The chemical problem at this site was how to cover an oily, mostly helical surface with charged side chains scattered through and around it. A binder had to bury leucine and isoleucine while accommodating nearby arginines, lysines and acids. The target was a HEPN domain-containing protein from a Micrarchaeota archaeon, and the binder was a helical minibinder of 65 residues. All structures and outcomes here were computed, with no experimental confirmation.

Target sequence: MLELSKASKLICDAFKERDQRKMRRANDTIMTLSASRFSKEMYELAVYSYVLSKVLSKPRFMSKKYSATHKEIQAILNSMVRDAKKRDKKAFRVAVKGLRTSIQTLESRDSRYIKTMIEKGRLKTAATLYAQGLSLSTASKLTGVESQEIMDYAGKTRMFDRVTGGKSLASRIDYARKMLLGGV

Starting binder: SLEAIVKMLENMTIPQLKKYLRSLEREYAKYERDGLSKREERVGFAIFVMIVYVKIAINYKEEQQ

Predicted starting complex, target first:
């Protein structure tokens, strides 16, 4: 569960700083972790780091109107870091559900944007698993995303080129090092 | 070094890589407990990173078959 604690901390720190770019990098790292060692918990972090990266990019969600909601999101993220360190999967899953609910409060007039971002986050995660070597059926089964949707997304974004493009072993390992260690 | 790691993995067969992966997973299991020191967290994560590299090498070699 070291990977779950690290992933949670990356999200927590990025949100504390209100740093959209840092959240996108956290999402990339978490997707690499998910593709390497899948878990339901890591999948949820991949989805919600994607969603939070979109939330941070939209001024309307970050306005003072939602100050109480931002504090609630931060508190939940802090508890997720603690829950991951304690290996308390039940408390962690409860916190993720609370995170989803708190994020949805940001879109009181049009909840479909947040729902759409959750669906896109799931799709991006499924396509990343497929692009990194899982079979299409396995990626579909693990994420609940239909195989045709995964294929359509991977084709449109050329994610397939990253896996089948003949990249050297050195290049593939260097990419993973950069995502997991941040250039250390 | 990254170059040394890549060279080592390139020189291993798929059966050798799978055997190495199993040994790394056994070592990583020692770090899947509560109360790890800061040093132990660093070591455990370094083992996890090597597991990722070995899985990448296995996929790469299977593509070359």
């Amino acid at each position: 569960m070291l990977e779950l604690s690290k992933a949670s901390k990356l999200i927590c720190d990025a949100f504390k700083e209100r740093d959209q770019r840092k959240m996108r990098r956290a999402n990339d790292t978490i997707m690499t972790l998910s593709a390497s060692r899948f878990s339901k918990e890591m999948y949820e972090l991949a989805v919600y780091s994607y969603v939070l990266s979109k939330v941070l990019s939209k001024p309307r969600f970050m306005s003072k109107k939602y100050s109480a909601t931002h504090k609630e999101i931060q508190a939940i993220l802090n508890s997720m870091v603690r829950d991951a360190k304690k290996r308390d999967k039940k408390a962690f899953r409860v916190a993720v559900k609370g995170l989803r609910t708190s994020i949805q409060t940001l879109e009181s007039r049009d909840s479909r944007y947040i729902k759409t971002m959750i669906e896109k986050g799931r799709l991006k995660t499924a396509a990343t698993l497929y692009a990194q070597g899982l079979s299409l059926s396995t990626a579909s089964k693990l994420t609940g995303v239909e195989s045709q949707e995964i294929m359509d997304y991977a084709g449109k974004t050329r994610m397939f080129d990253r896996v089948t493009g003949g990249k050297s072993l050195a290049s593939r390992i260097d990419y993973a090092r950069k995502m997991l260690l941040g250039g250390v | 070094s990254l170059e040394a790691i890549v060279k080592m993995l390139e020189n291993m067969t798929i059966p050798q890589l799978k055997k190495y992966l199993r040994s790394l997973e056994r070592e990583y299991a020692k770090y899947e407990r509560d109360g790890l020191s800061k040093r132990e967290e660093r070591v455990g994560f370094a083992i996890f990173v090597m597991i990722v590299y070995v899985k990448i090498a296995i996929n790469y070699k299977e593509e070359q078959q």

At the start, the binder's first and third helices lay against the target's Leu169 to Leu181 stretch, and the third also reached the target's Lys6, Leu33 and Ser36. Each mutant was compared with the parent sequence, meaning the best design up to that point.

The first mutant combined V52I and Y60F in the third helix, and its predicted affinity was about that of the parent. Val52 had touched the target's Leu180, and the larger isoleucine also reached Glu3 and Leu33. Phe60 kept the tyrosine's contacts with the target's Ser168, Leu169 and Arg172, suggesting that the hydroxyl was dispensable. Neither mutation was kept.

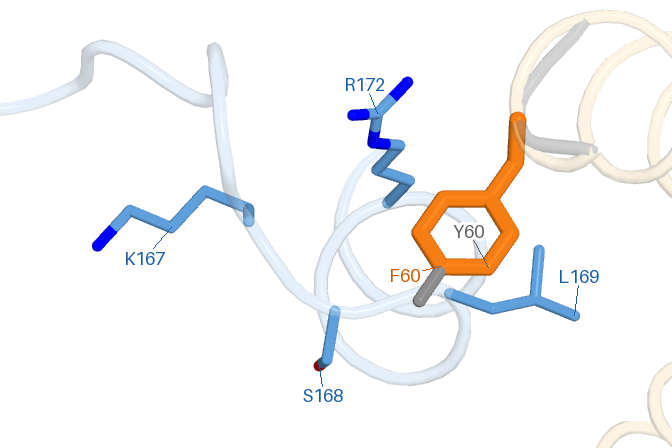
Y60F beside the target's Lys167, Ser168, Leu169 and Arg172, with the old side chain gray, the new one orange and target residues blue. Dashes in these pictures mark polar contacts in a single prediction; a bond that most other predictions lack is treated as absent in the text.

With E10M, in the first helix, predicted binding stayed essentially unchanged. Glutamate and methionine both rested on the target's Leu169. A greasier side chain might seem a better partner for leucine, but it offered no advantage here, and Glu10 stayed.

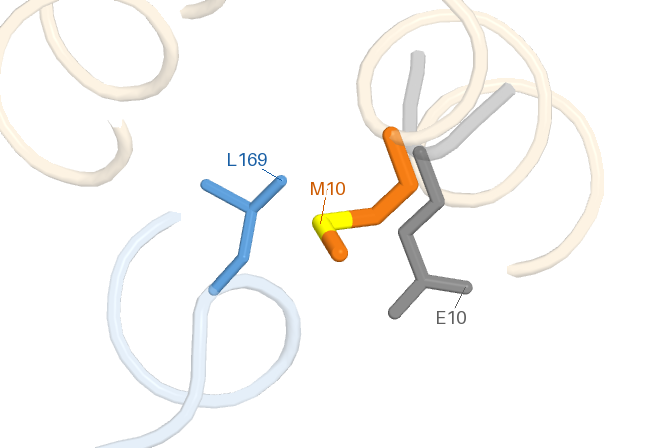
E10M next to the target's Leu169.

Compared with the parent, the mutant carrying L36I and F45N showed no real change in computed affinity. The binder's loop position 36 had no stable contact with either side chain. Phe45, in the third helix, had leaned on the target's Lys6 and Leu181, which asparagine only grazed. That packing was apparently expendable, but the pair was not adopted.

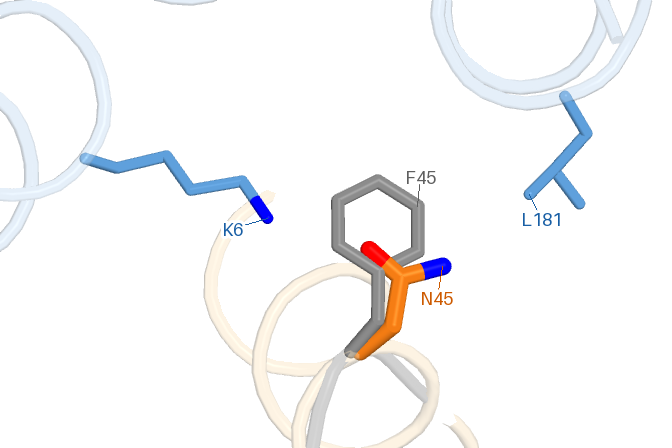
F45N with the target's Lys6 and Leu181.

The binder bearing L36Y performed like the parent in the predictions. Tyrosine reached from the loop to the target's Lys85, where leucine had found no lasting partner. A ring can lie along a lysine's hydrocarbon stem, but this contact evidently added little, and Leu36 remained.

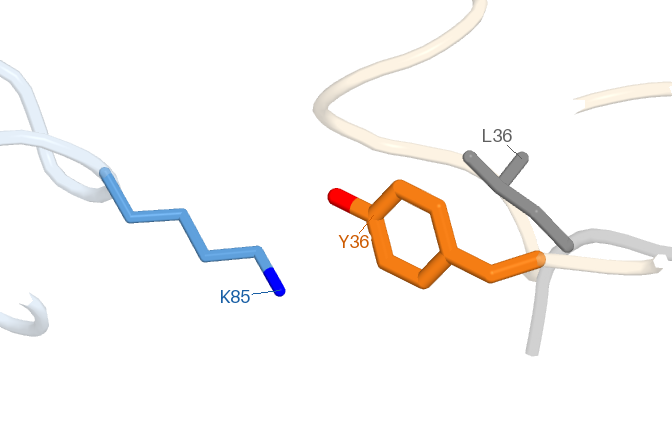
L36Y and the target's Lys85.

For R33W, in the same loop, the affinity prediction was again level with the parent. Arg33 had made no consistent contact, whereas tryptophan lay against the target's Arg87. Rings often stack well on arginine, though perhaps this spot was too exposed to matter. The mutation was dropped.

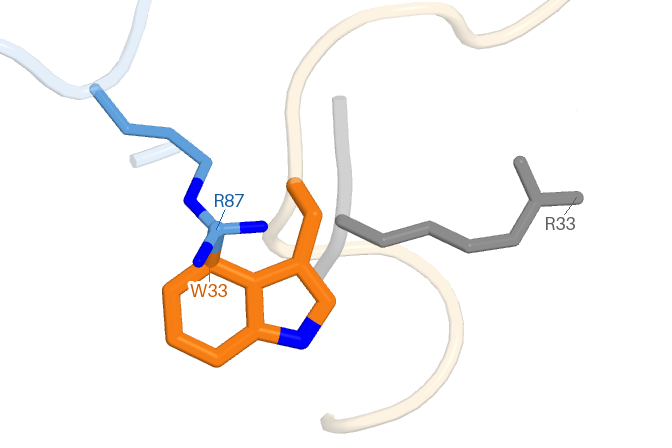
R33W and the target's Arg87.

With Y60E, predicted binding deteriorated sharply. The tyrosine had covered the target's Ser168, Leu169 and Arg172, and with glutamate the binder could no longer be placed reliably. An acid might have paired with that arginine, but since phenylalanine had been tolerated, the likelier need was a broad nonpolar face. Tyr60 stayed.

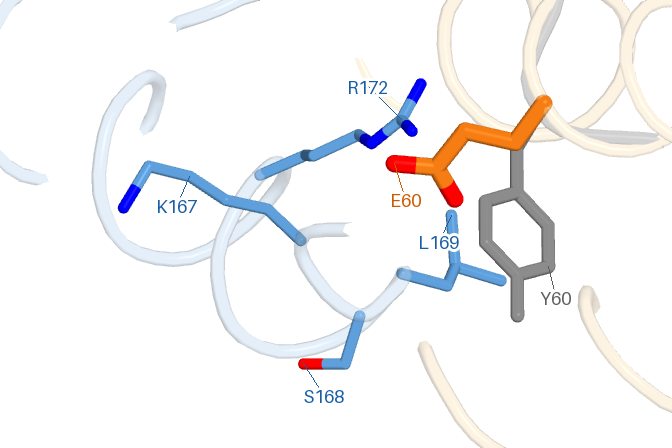
Y60E near the target's Lys167, Ser168, Leu169 and Arg172.

Relative to the parent, the mutant with E27Q and K55S gained predicted affinity. Position 27, in the second helix, had no persistent contact before or after. In the third helix, Lys55 had touched the target's Ser36, and serine touched both Ser36 and Arg37. The binder's Glu25 also formed a salt bridge with that arginine, and its Asn59 hydrogen-bonded to the backbone of the target's Ser36. Removing a long cation near an arginine may have let the surfaces settle together, although neither mutation was tested alone. This became the parent.

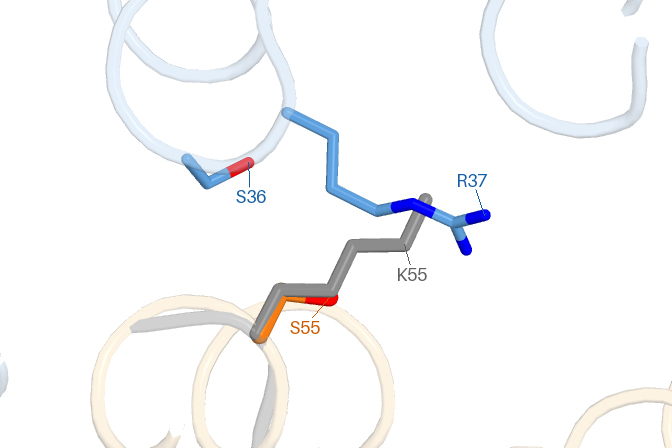
K55S beside the target's Ser36 and Arg37.

The binder bearing E63H fell far below the new parent in predicted binding. Glu63, late in the third helix, had formed a salt bridge with the target's Arg172, and the histidine mutant had no dependable binding arrangement. A mostly neutral histidine cannot replace that negative charge, so the ion pair probably helped anchor this end. Glu63 was retained.

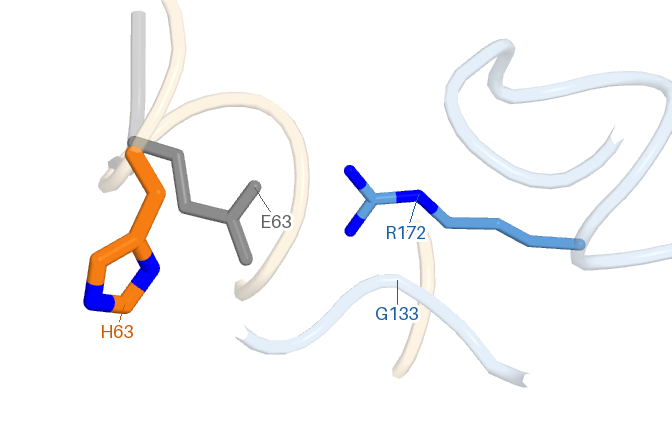
E63H with the target's Gly133 and Arg172.

For L21Q, in the second helix, the predicted affinity improved on the parent. Leucine and glutamine each only brushed the target's Arg37, and the binder's Ser55 lost its contact with that residue. A polar amide may suit the charged surroundings, but the contacts did not explain the gain. L21Q was carried forward.

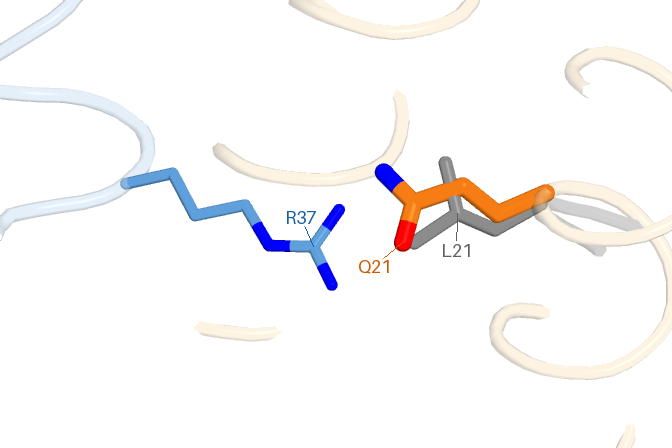
L21Q near the target's Arg37.

With L2K and F48H together, modelled binding weakened greatly. The binder's Leu2, in the first helix, had nestled against the target's Ile173, Asp174 and Arg177. Lysine paired with Asp174 but brought a positive charge close to Arg177. In the third helix, Phe48 had covered the target's Leu2, Glu3, Lys6 and Leu33, while histidine merely skimmed Leu180 as the binder shifted. Lost nonpolar burial was a plausible cause, though the blame could not be divided. Both mutations were discarded.

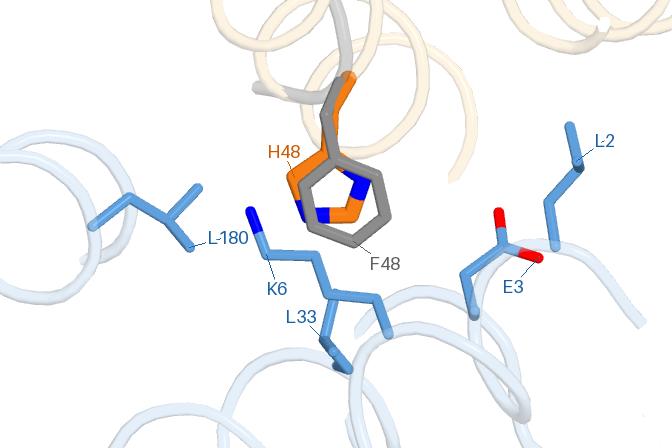
F48H with the target's Leu2, Glu3, Lys6, Leu33 and Leu180.

Against the parent, the mutant carrying E25I and Y28F in the second helix showed a large loss of computed affinity. Glu25 had bridged to the target's Arg37, despite lying near the like-charged Glu3, and Tyr28 had touched the target's Leu2. The binder moved, putting Ile25 on the target's Lys141 and Phe28 on Leu142. Salt bridges from the binder's Glu32 and Asp34 to the target's Arg87 and Lys85 also disappeared. The new packing apparently did not compensate, and the parent stood.

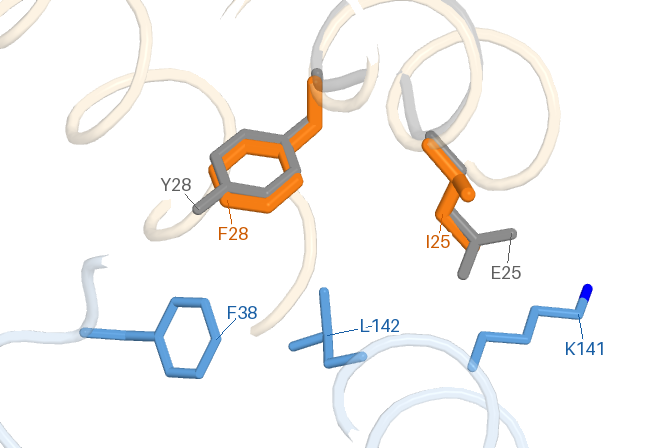
E25I and Y28F with the target's Phe38, Lys141 and Leu142.

The binder bearing E10Q and S55A was predicted to do far worse than the parent. Gln10 still touched the target's Leu169, but alanine lost the serine's contact with the target's Ser36. The binder's Val6 also left Leu169, and its Glu32 lost the bridge to Arg87. The serine hydroxyl may have mattered, since methionine had earlier been tolerated at position 10, but the pairing left this unproven. Neither was kept.

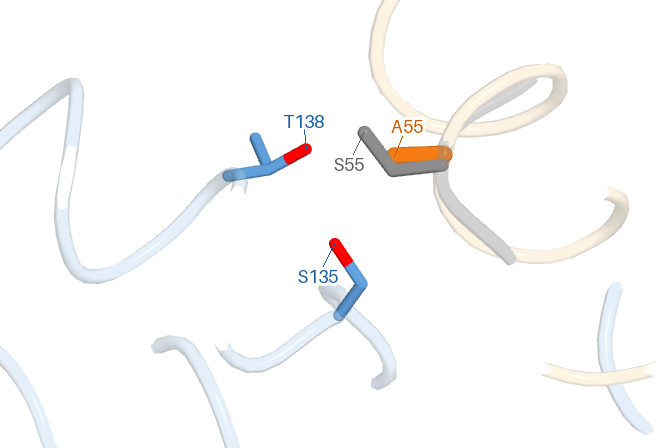
S55A with the target's Ser135 and Thr138.

For E25D, the prediction was a steep decline in affinity. Aspartate preserved the salt bridge to the target's Arg37 and was no longer close to Glu3, while the binder's Val6 lost contact with Leu169. These contacts hardly accounted for so large a drop. Possibly the shorter acid reached its partner only at a cost to fit elsewhere. Glu25 stayed.

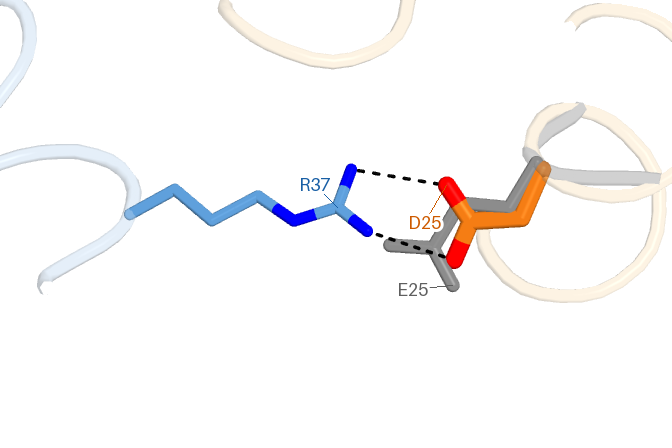
E25D and the target's Arg37.

With E25K and I51V, predicted binding declined. Lys25 touched the target's Leu2 and paired with Glu3, but faced Arg37 with a like charge. In the third helix, Ile51 had rested on the target's Leu2, whereas valine scarcely reached Glu3, and the binder's Phe48 lost that leucine too. The drop was milder than with E25D, suggesting that reach mattered at position 25 as well as charge, though I51V clouded the comparison. The parent was retained.

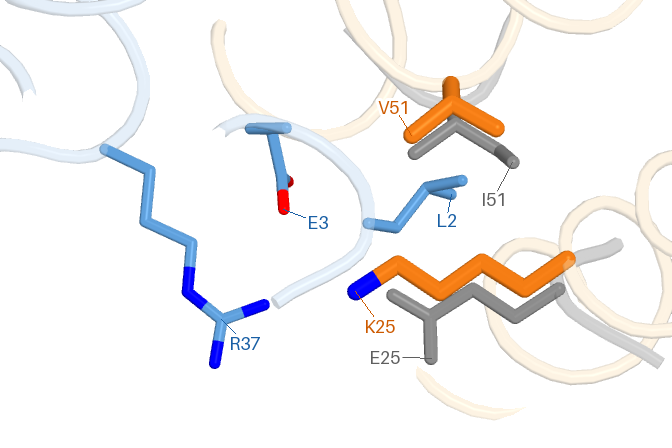
E25K and I51V with the target's Leu2, Glu3 and Arg37.

In comparison with the parent, the mutant carrying E10D and Y53S showed a gain in predicted affinity. Asp10 kept the contact with the target's Leu169. Tyr53, in the third helix, had lain on the target's Ile173 and Arg177, and serine touched only Ile173. The binder's Val49 now reached Arg177 and its Phe45 reached Leu180, while its Val6 lost Ile173. Removing the ring may have let the helix seat better, but either mutation could have contributed. Both were kept.

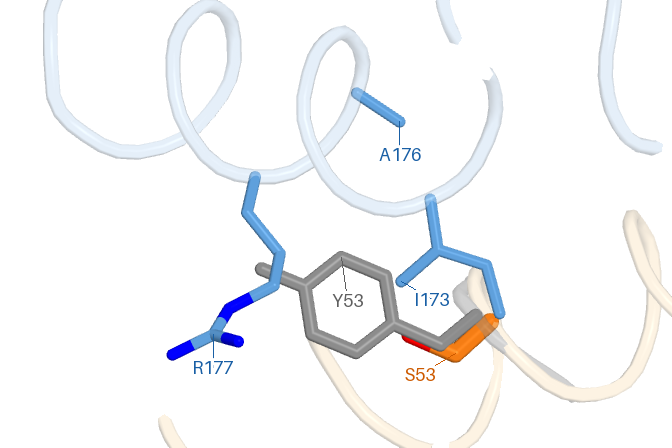
Y53S beside the target's Ile173, Ala176 and Arg177.

That mutant was the best overall. It carried E10D, L21Q, E27Q, Y53S and K55S, had a confidently modelled interface, and was predicted to bind far better than the starting design.

Final binder: SLEAIVKMLDNMTIPQLKKYQRSLERQYAKYERDGLSKREERVGFAIFVMIVSVSIAINYKEEQQ

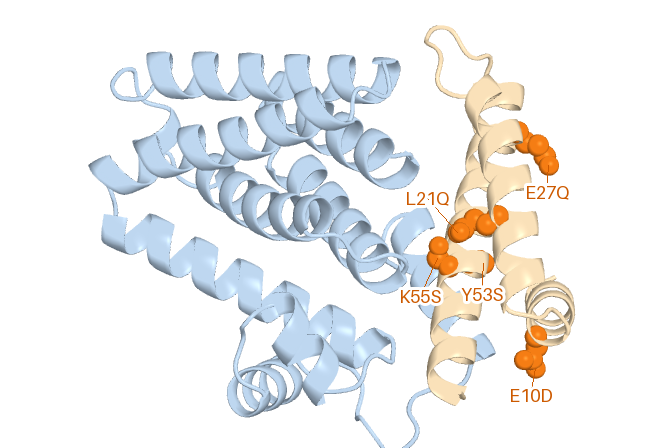
The final complex, with the target pale blue, the binder pale orange and side chains that differ from the start as orange spheres.

For this target, the predictions favored a nonpolar core held by well-placed acids. The binder's Leu2, Val6, Val49, Val52 and Ile56 covered the target's Leu169 to Leu180 stretch, while Tyr28, Phe48 and Ile51 gathered on the target's Leu2. The clearest preferences were an aromatic ring at binder position 60, glutamate at 63 for the target's Arg172, and full-length glutamate at 25 for its Arg37. Glutamine was favored at 21, as were serines at 53 and 55, although each serine arrived with another mutation. Aromatic additions to the loop brought no predicted benefit. The things to avoid were an acid at 60, loss of the charge at 63, shortening or replacing Glu25, and making positions 2 and 48 polar together.